# Minibinder variants against a bacterial helix-turn-helix protein

The target is a bacterial helix-turn-helix domain-containing protein.

Target sequence: PPPPATPARPPLLPPNTQSPPRAPQRGGGAPAGGDGRPPASRLGLSAKQLSLLARDLEHYFQQAQPYLDPDLDLTQVANATGYTRNQISYLLNQVLGLSFYQYVNQTRLQHLLGQLSGELPGRVDELAFAAGFNSLSAFYRCFRQHTGQSPREYLKRLSSRR

Starting binder: SEEEKKVIKKKFKEAKKLVKDIKAGSVEAAIKGMYKLSFIKFIVKFSPYVSPEYKEALSELKALVEEALQ

Predicted structure:
């Protein structure tokens, strides 16, 4: 039987002829020299495949907005994208310098900031939860890290510009 | 603000290292650069909510990374 339909979710990949090697996808564990992270070649990630992974991951997050689910985890992303957890982790940790949850929360922040444009400032906590943050402390830390100010200082500046 | 200045200083330090690696031909650095550029473009779009100094600094950072990716 066909899998359950997910018509609201776009396909993970745009149609392309150079998908990463999927059939021998191993959940990791390639012996890469004992520093705990295998090199990209041991994960089947040529330079071209790494570029496709990066683009496919960004497209998936943009199209399906999985980060809105506060329980999103790396396994769900791997299942949805067809890449292994180790391939995705390599991109995020070794290439982008981010943990999985830093990457997800940075995307949640972008979503929330788009919602703040033209909105009244009194609902920021609700917008944080709607963006998928599961605690206000995580949201405030992420916000300060990327904007240089707290959400309350940001909104105070916005209201005082009148 | 002091927080904005601290964030900007860190981003430029990281960007200069990144640009060096991109110009040296690192594909991984190019991927990181494209990711950072996407985020910078997003923040610049929200300029009414950040200081003009922060927006100008981000625009300089954007140009720096864009040149390296050419």
């Amino acid at each position: 039987p066909p899998p359950p339909a997910t018509p609201a979710r776009p396909p993970l990949l745009p149609p392309n002829t150079q998908s990463p090697p999927r059939a021998p996808q191993r959940g990791g564990g390639a012996p890469a020299g004992g520093d705990g992270r295998p090199p990209a070649s041991r994960l089947g990630l040529s330079a071209k495949q790494l570029s496709l992974l990066a683009r496919d991951l960004e497209h998936y997050f943009q199209q399906a907005q999985p980060y809105l689910d506060p329980d999103l985890d790396l396994t769900q992303v791997a299942n949805a994208t067809g890449y292994t957890r180790n391939q995705i982790s390599y991109l995020l940790n070794q290439v982008l310098g981010l943990s999985f949850y830093q990457y997800v929360n940075q995307t949640r922040l972008q979503h929330l900031l788009g919602q703040l444009s033209g909105e009244l400032p009194g609902r920021v906590d609700e917008l944080a939860f709607a963006a998928g943050f599961n605690s206000l402390s995580a949201f405030y830390r992420c916000f300060r890290q990327h904007t240089g100010q707290s959400p309350r200082e940001y909104l105070k500046r916005l209201s005082s510009r009148r | 603000s002091e927080e904005e200045k601290k964030v900007i200083k860190k981003k430029f330090k990281e960007a200069k290292k990144l640009v060096k690696d991109i110009k040296a031909g690192s594909v991984e650095a190019a991927i990181k650069g494209m990711y950072k550029l996407s985020f910078i473009k997003f923040i610049v779009k929200f300029s009414p909510y950040v200081s003009p100094e922060y927006k100008e600094a981000l625009s300089e950072l954007k140009a720096l990374v864009e040149e390296a990716l050419q």

None of these binders has been made or tested, so all structures and binding outcomes are predictions.

## The binder's loop and neighboring helices

Problem: Binder loop residue Tyr49 rests against target Tyr154 and Leu158. Does Y49V improve binding over the starting design, the first baseline?

Solution: No, predicted binding stays about the same. Valine only grazes target Arg161, so the ring's packing seems dispensable. The baseline keeps Tyr49.

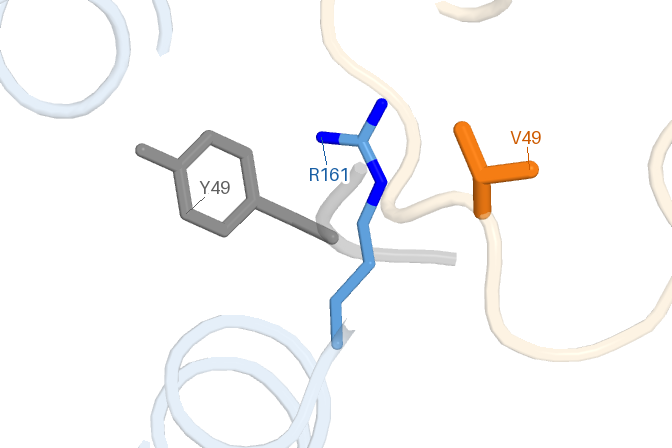
Y49V near target Arg161, with the old side chain gray, the new one orange and target residues blue. Only one of the repeated predictions is pictured each time, with dashes for its possible hydrogen bonds; the text follows the consensus of the predictions, so the two can differ.

Problem: Binder Ile31, on helix 2, contacts target Leu50 and Val95. True or false: the I31F candidate would outperform the baseline.

Solution: False, it is predicted to underperform badly, and Ile31 stays. No reliable bound arrangement emerges, perhaps because the rigid ring cannot fit where a branched aliphatic chain does.

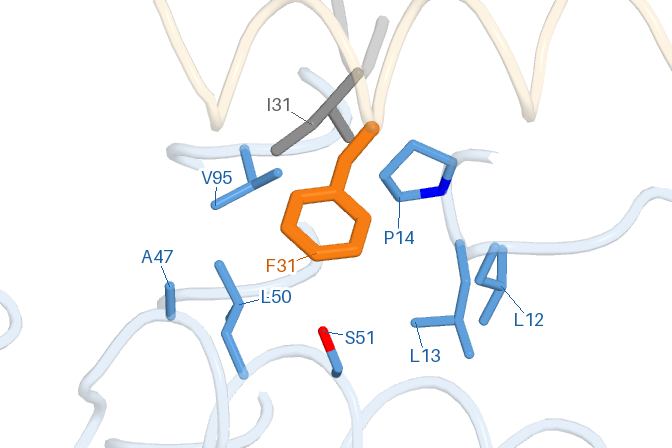
I31F with target Ala47, Leu50, Ser51 and Val95.

Problem: Binder Tyr54, on helix 3, hydrogen-bonds to the backbone of target His146. Claim: Y54W makes a better binder. Agree or disagree?

Solution: Agree, it is predicted to bind better and becomes the baseline. Tryptophan keeps the hydrogen bond and also lies against target His146, Thr147 and Gly148. Its larger ring probably buries more surface while still supplying a donor.

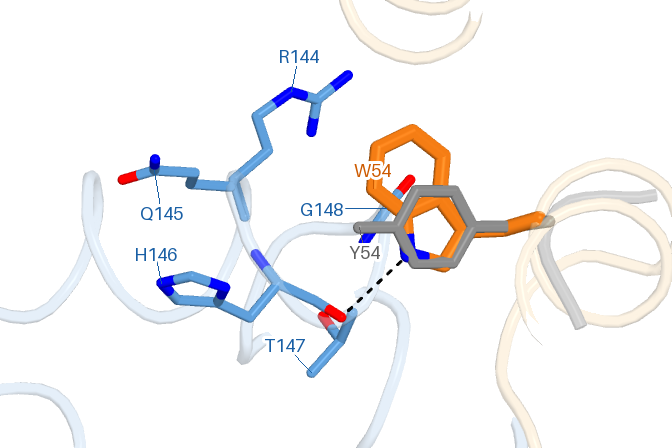
Y54W beside target His146, Thr147 and Gly148.

Problem: On binder helix 2, Phe39 touches target Gln106, Gln110 and His146, while Phe46 touches target Gly114 and Ser117. Is the candidate with F39A and F46Y a weaker or stronger partner?

Solution: Apparently neither, by prediction, so neither mutation is kept. Binder Ala39 just brushes target Gln110, and binder Tyr46 contacts Gly114. These contacts do not explain why the lost packing costs so little.

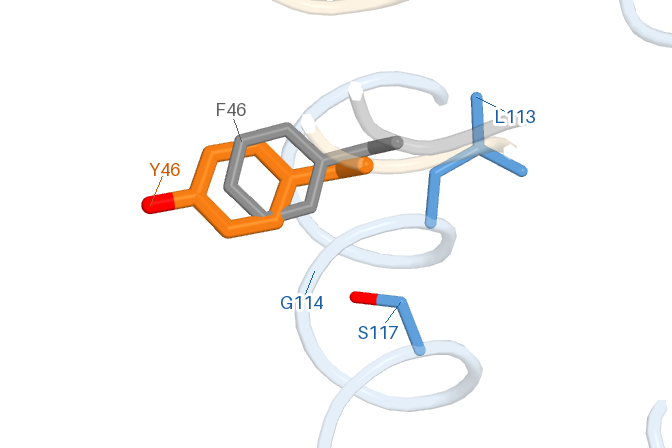
F46Y near target Leu113, Gly114 and Ser117.

Problem: Binder Glu28, on helix 2, lies against target Leu50, Tyr90 and Val95, hydrogen-bonding to Tyr90. Binder Trp54 covers target His146 through Gly148. Would E28Y with W54V compromise the binder's hold?

Solution: Yes, the predicted hold weakens, and the baseline stands. Binder Tyr28 keeps glutamate's contacts, but Val54 loses steady touch with the target. That loss is the likelier cause, though the mutations are not separated. A salt bridge gained between binder Glu4 and target Arg157 evidently fails to compensate.

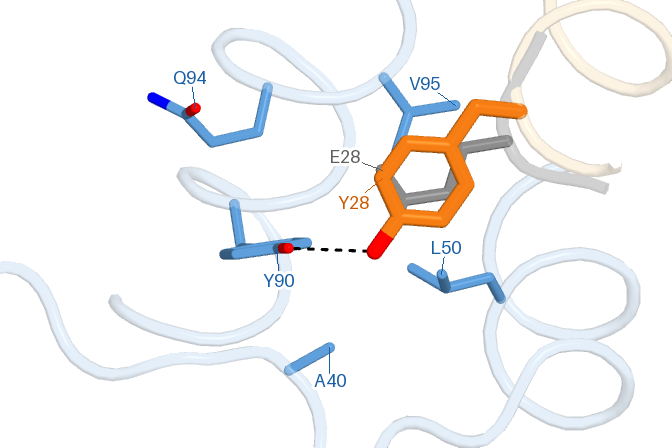
E28Y among target Leu50, Tyr90 and Val95.

Problem: Binder Glu4, on helix 1, only skims target Gly148. Does E4F make the binder bind better?

Solution: No, computed binding is about the same, and Glu4 stays. Phenylalanine finds no lasting partner, so its hydrophobic surface presumably goes unused.

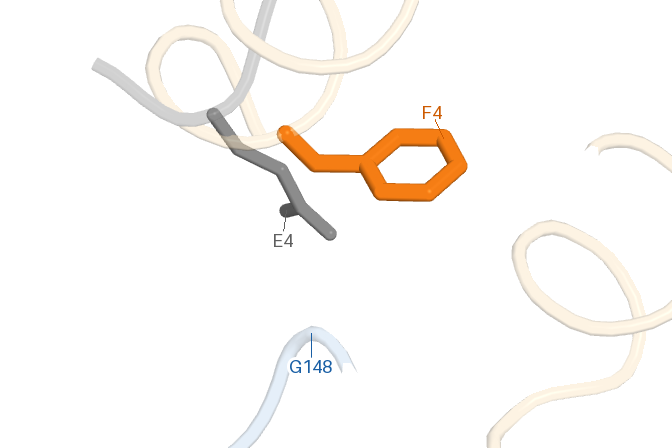
E4F near target Gly148.

## The ends of helix 2 and the side of helix 3

Problem: Binder Phe39 still meets target Gln106, Gln110 and His146, and binder Phe46 meets Gly114 and Ser117. True or false: F39M with F46Q would outperform the baseline.

Solution: True, the pair is predicted to outperform it, and both mutations carry forward. Binder Met39 fits against target Leu109, Gln110 and His146. Binder Gln46 reaches a different patch, lying along target Tyr154 and Leu158 and hydrogen-bonding to Arg157. An amide plausibly suits this partly polar surface, but this candidate alone cannot divide the credit.

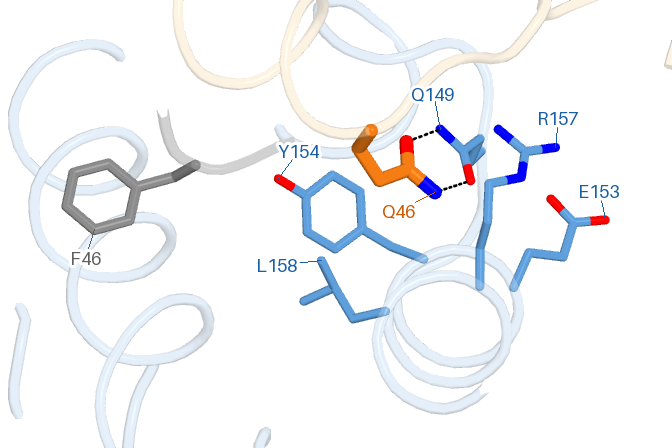
F46Q with target Tyr154, Arg157 and Leu158.

Problem: Binder Ser59, on helix 3, has no consistent target contact. Claim: S59E makes a better binder. Agree or disagree?

Solution: Disagree; predicted binding is about equal, and Ser59 remains. Glutamate also finds no partner, probably because the position lies outside the interface.

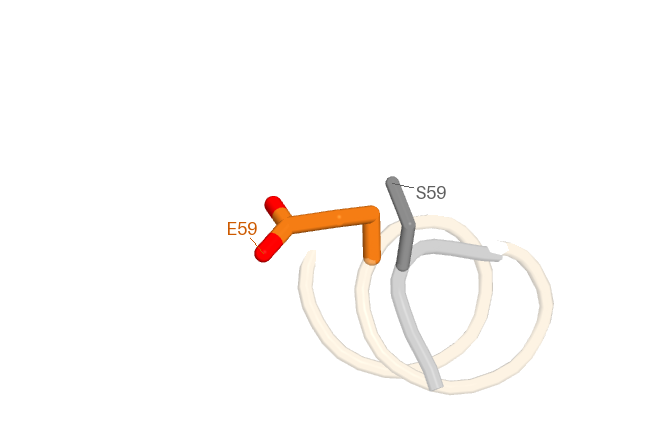
S59E, with no target residue close enough to draw.

Problem: Binder Glu28 now touches target Leu50 and Val95, while binder Phe42, farther along helix 2, covers Gln110, Leu113 and Gly114. Do E28K and F42S together make a weaker or stronger partner?

Solution: Weaker, the prediction suggests, so both are dropped. Lysine retains only target Val95, and serine only Leu113. Reduced packing at either site could be responsible.

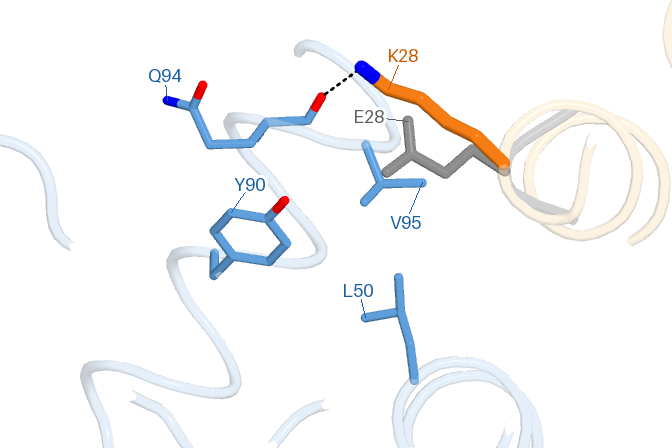
E28K near target Leu50, Tyr90 and Val95.

Problem: Would E28M, replacing the binder glutamate that lies on target Leu50 and Val95, compromise the hold?

Solution: Unlikely; the modelled hold stays about the same, and the baseline is unchanged. Methionine contacts target Leu50, Tyr90 and Val95, suggesting that a negative charge is not essential here.

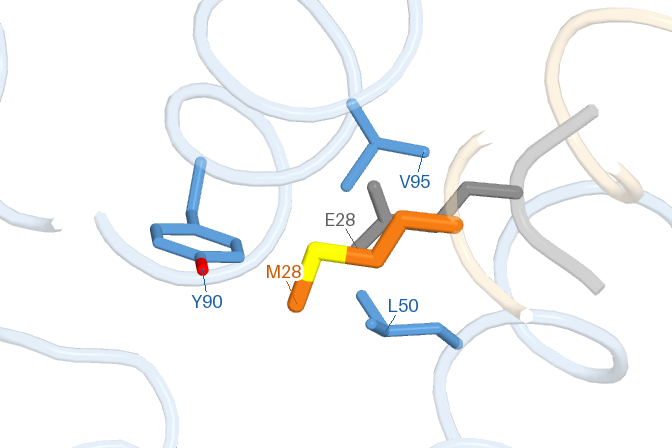
E28M beside target Leu50, Tyr90 and Val95.

Problem: Binder Glu3, on helix 1, forms a salt bridge with target Arg144. Binder Ile31 nestles among target Leu50, Ser51, Ala54 and Val95. Does E3W with I31G improve binding?

Solution: No, predicted binding is far worse, and neither is kept. The binder cannot be placed with confidence. Tryptophan removes a charge, while glycine removes a hydrophobic side chain and tends to loosen helices, so either could contribute.

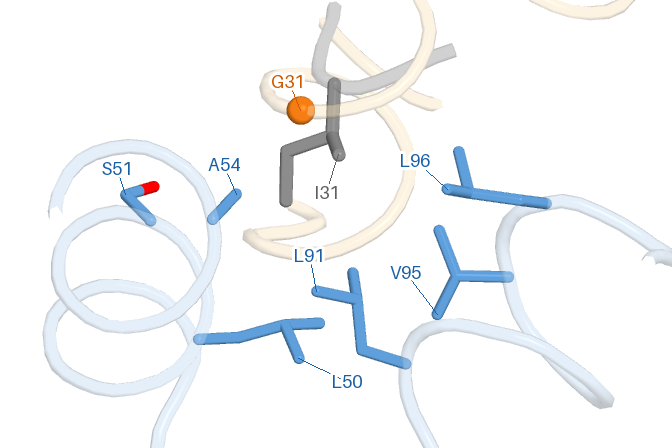
I31G overlaid on the baseline's pose, with target Leu50, Ser51, Ala54 and Val95.

Problem: Binder Gln46 contacts target Tyr154 and Leu158 and hydrogen-bonds to Arg157. True or false: Q46R would outperform the baseline.

Solution: False, the two are predicted to tie, and Gln46 stays. Arginine runs along target Arg157, Leu158 and Arg161 and hydrogen-bonds to the Leu158 backbone. Repulsion from nearby target Arg162 may offset those contacts.

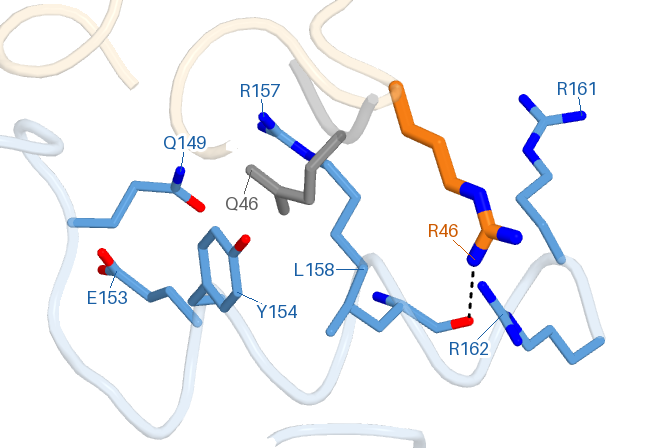
Q46R among target Arg157, Leu158, Arg161 and Arg162.

## Along the binding face of helix 2

Problem: Binder Glu28 touches target Leu50 and Val95, and binder Lys32 also touches Val95. Claim: E28F with K32L makes a better binder. Agree or disagree?

Solution: Disagree; it is predicted to bind far worse and is set aside. Phenylalanine contacts target Leu50, Tyr90 and Val95, and leucine contacts Leu96. This packing does not explain so large a drop, and neither mutation can be singled out.

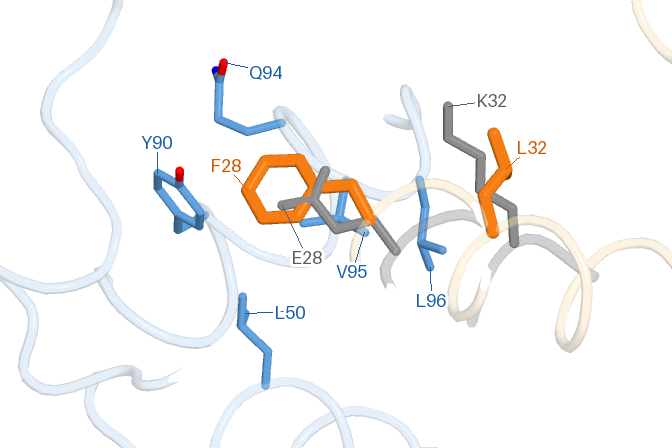
E28F and K32L with target Leu50, Tyr90, Val95 and Leu96.

Problem: Binder Ile31 sits against target Leu50, Ser51, Ala54 and Val95. Is the I31S candidate a weaker or stronger partner?

Solution: Much weaker, it appears from the prediction, so Ile31 remains. Serine scarcely reaches target Val95 and Leu96. Together with I31F, this suggests that the largely nonpolar patch needs both hydrophobicity and a matching size.

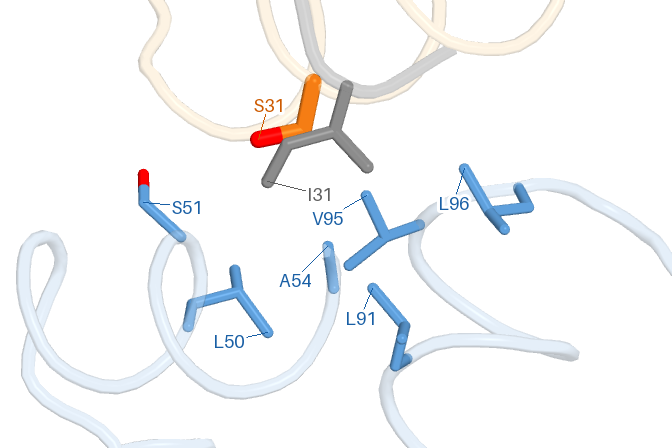
I31S near target Leu50, Ala54, Val95 and Leu96.

Problem: Binder Met34 leans on target Ala54 and Glu58. Would M34K compromise the hold?

Solution: Unlikely; the hold is predicted to tighten, and this candidate becomes the baseline. Lysine forms a salt bridge with target Glu58, whose carboxylate probably prefers a positive partner to a nonpolar one. Elsewhere, the backbone of binder Met39 gains hydrogen bonds to target Gln110 and His146, although some packing on those residues is lost.

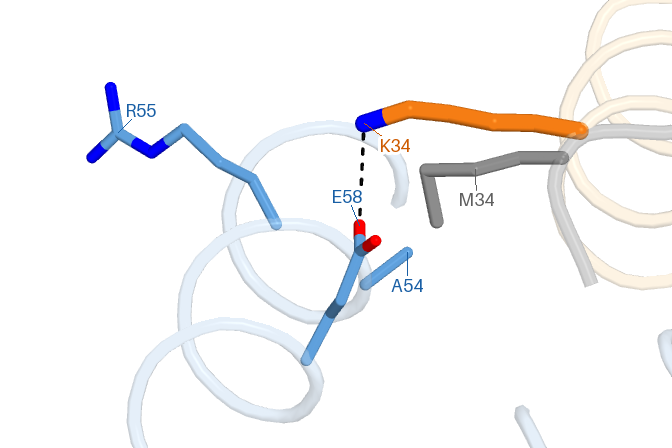
M34K with target Ala54, Arg55 and Glu58.

Problem: Binder Val27 touches target Ala47. Binder Gln46 now hydrogen-bonds to target Gln149 and Arg157 and lies against Tyr154, Arg157 and Leu158. Does V27I with Q46F improve binding?

Solution: No, computed binding is worse, and the baseline stands. Isoleucine still touches target Ala47, but phenylalanine moves to Leu113, Gly114 and Ser117, and the binder shifts. Losing glutamine's hydrogen bonds is a plausible cause, though the pair does not isolate it.

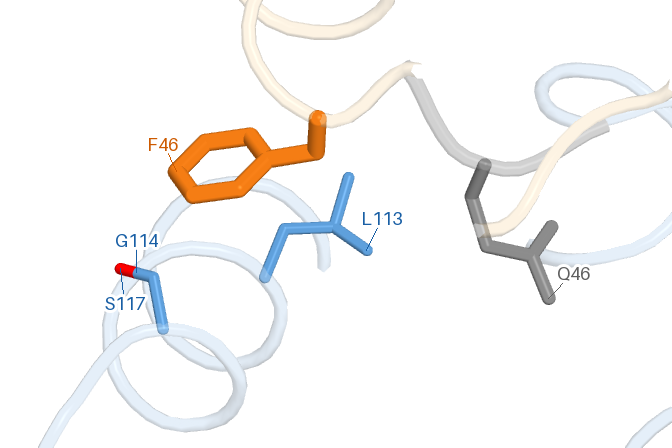
Q46F near target Leu113, Gly114 and Ser117.

Problem: Binder Gln46 makes those same contacts, including hydrogen bonds to target Gln149 and Arg157. True or false: Q46F alone would outperform the baseline.

Solution: False, it is predicted to underperform by a wide margin, so Gln46 stays. Phenylalanine contacts only target Gly114, the binder shifts, and its Glu3 loses the salt bridge to target Arg144. Polar contacts from position 46 may therefore help seat the whole binder. The drop is milder alongside V27I, for reasons the contacts leave unclear.

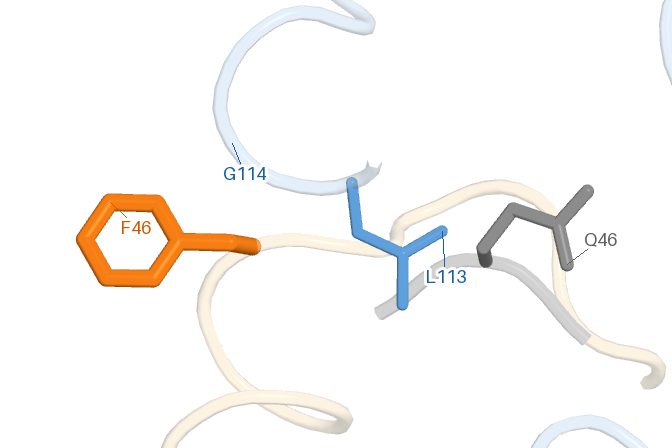
Q46F beside target Leu113 and Gly114.

## The whole interface

The best design carries M34K, F39M, F46Q and Y54W. It is predicted to bind far better than the start, with a confidently modelled interface.

Final binder: SEEEKKVIKKKFKEAKKLVKDIKAGSVEAAIKGKYKLSMIKFIVKQSPYVSPEWKEALSELKALVEEALQ

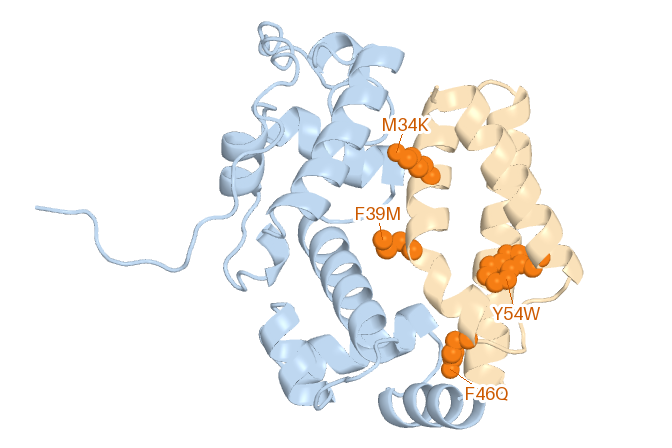
The final complex, with the target pale blue, the binder pale orange and side chains that differ from the start as orange spheres.

Along binder helix 2, the predictions favor a medium-sized aliphatic side chain at 31, isoleucine against target Leu50 and Val95, and a positive lysine at 34 opposite target Glu58. Binder position 46 does best with a long hydrogen-bonding side chain near target Arg157, with glutamine and arginine about equal. On helix 3, the predictions favor tryptophan at 54, which adds packing over target His146 through Gly148 when introduced, although that contact is not evident in the final model.

Binder Met39 and Phe42 cover the target helix from Gln106 to Gly114, and binder Glu3 pairs with target Arg144, but none is varied alone. Binder Tyr35, never mutated, lies on target Leu96, Leu98 and Tyr103.

The single mutations tried at binder positions 4, 28, 49 and 59 make little predicted difference. The predictions argue against a bulky ring or a very small residue at 31, against phenylalanine in place of Gln46, and against the pairs E28F with K32L, E28K with F42S, and E28Y with W54V.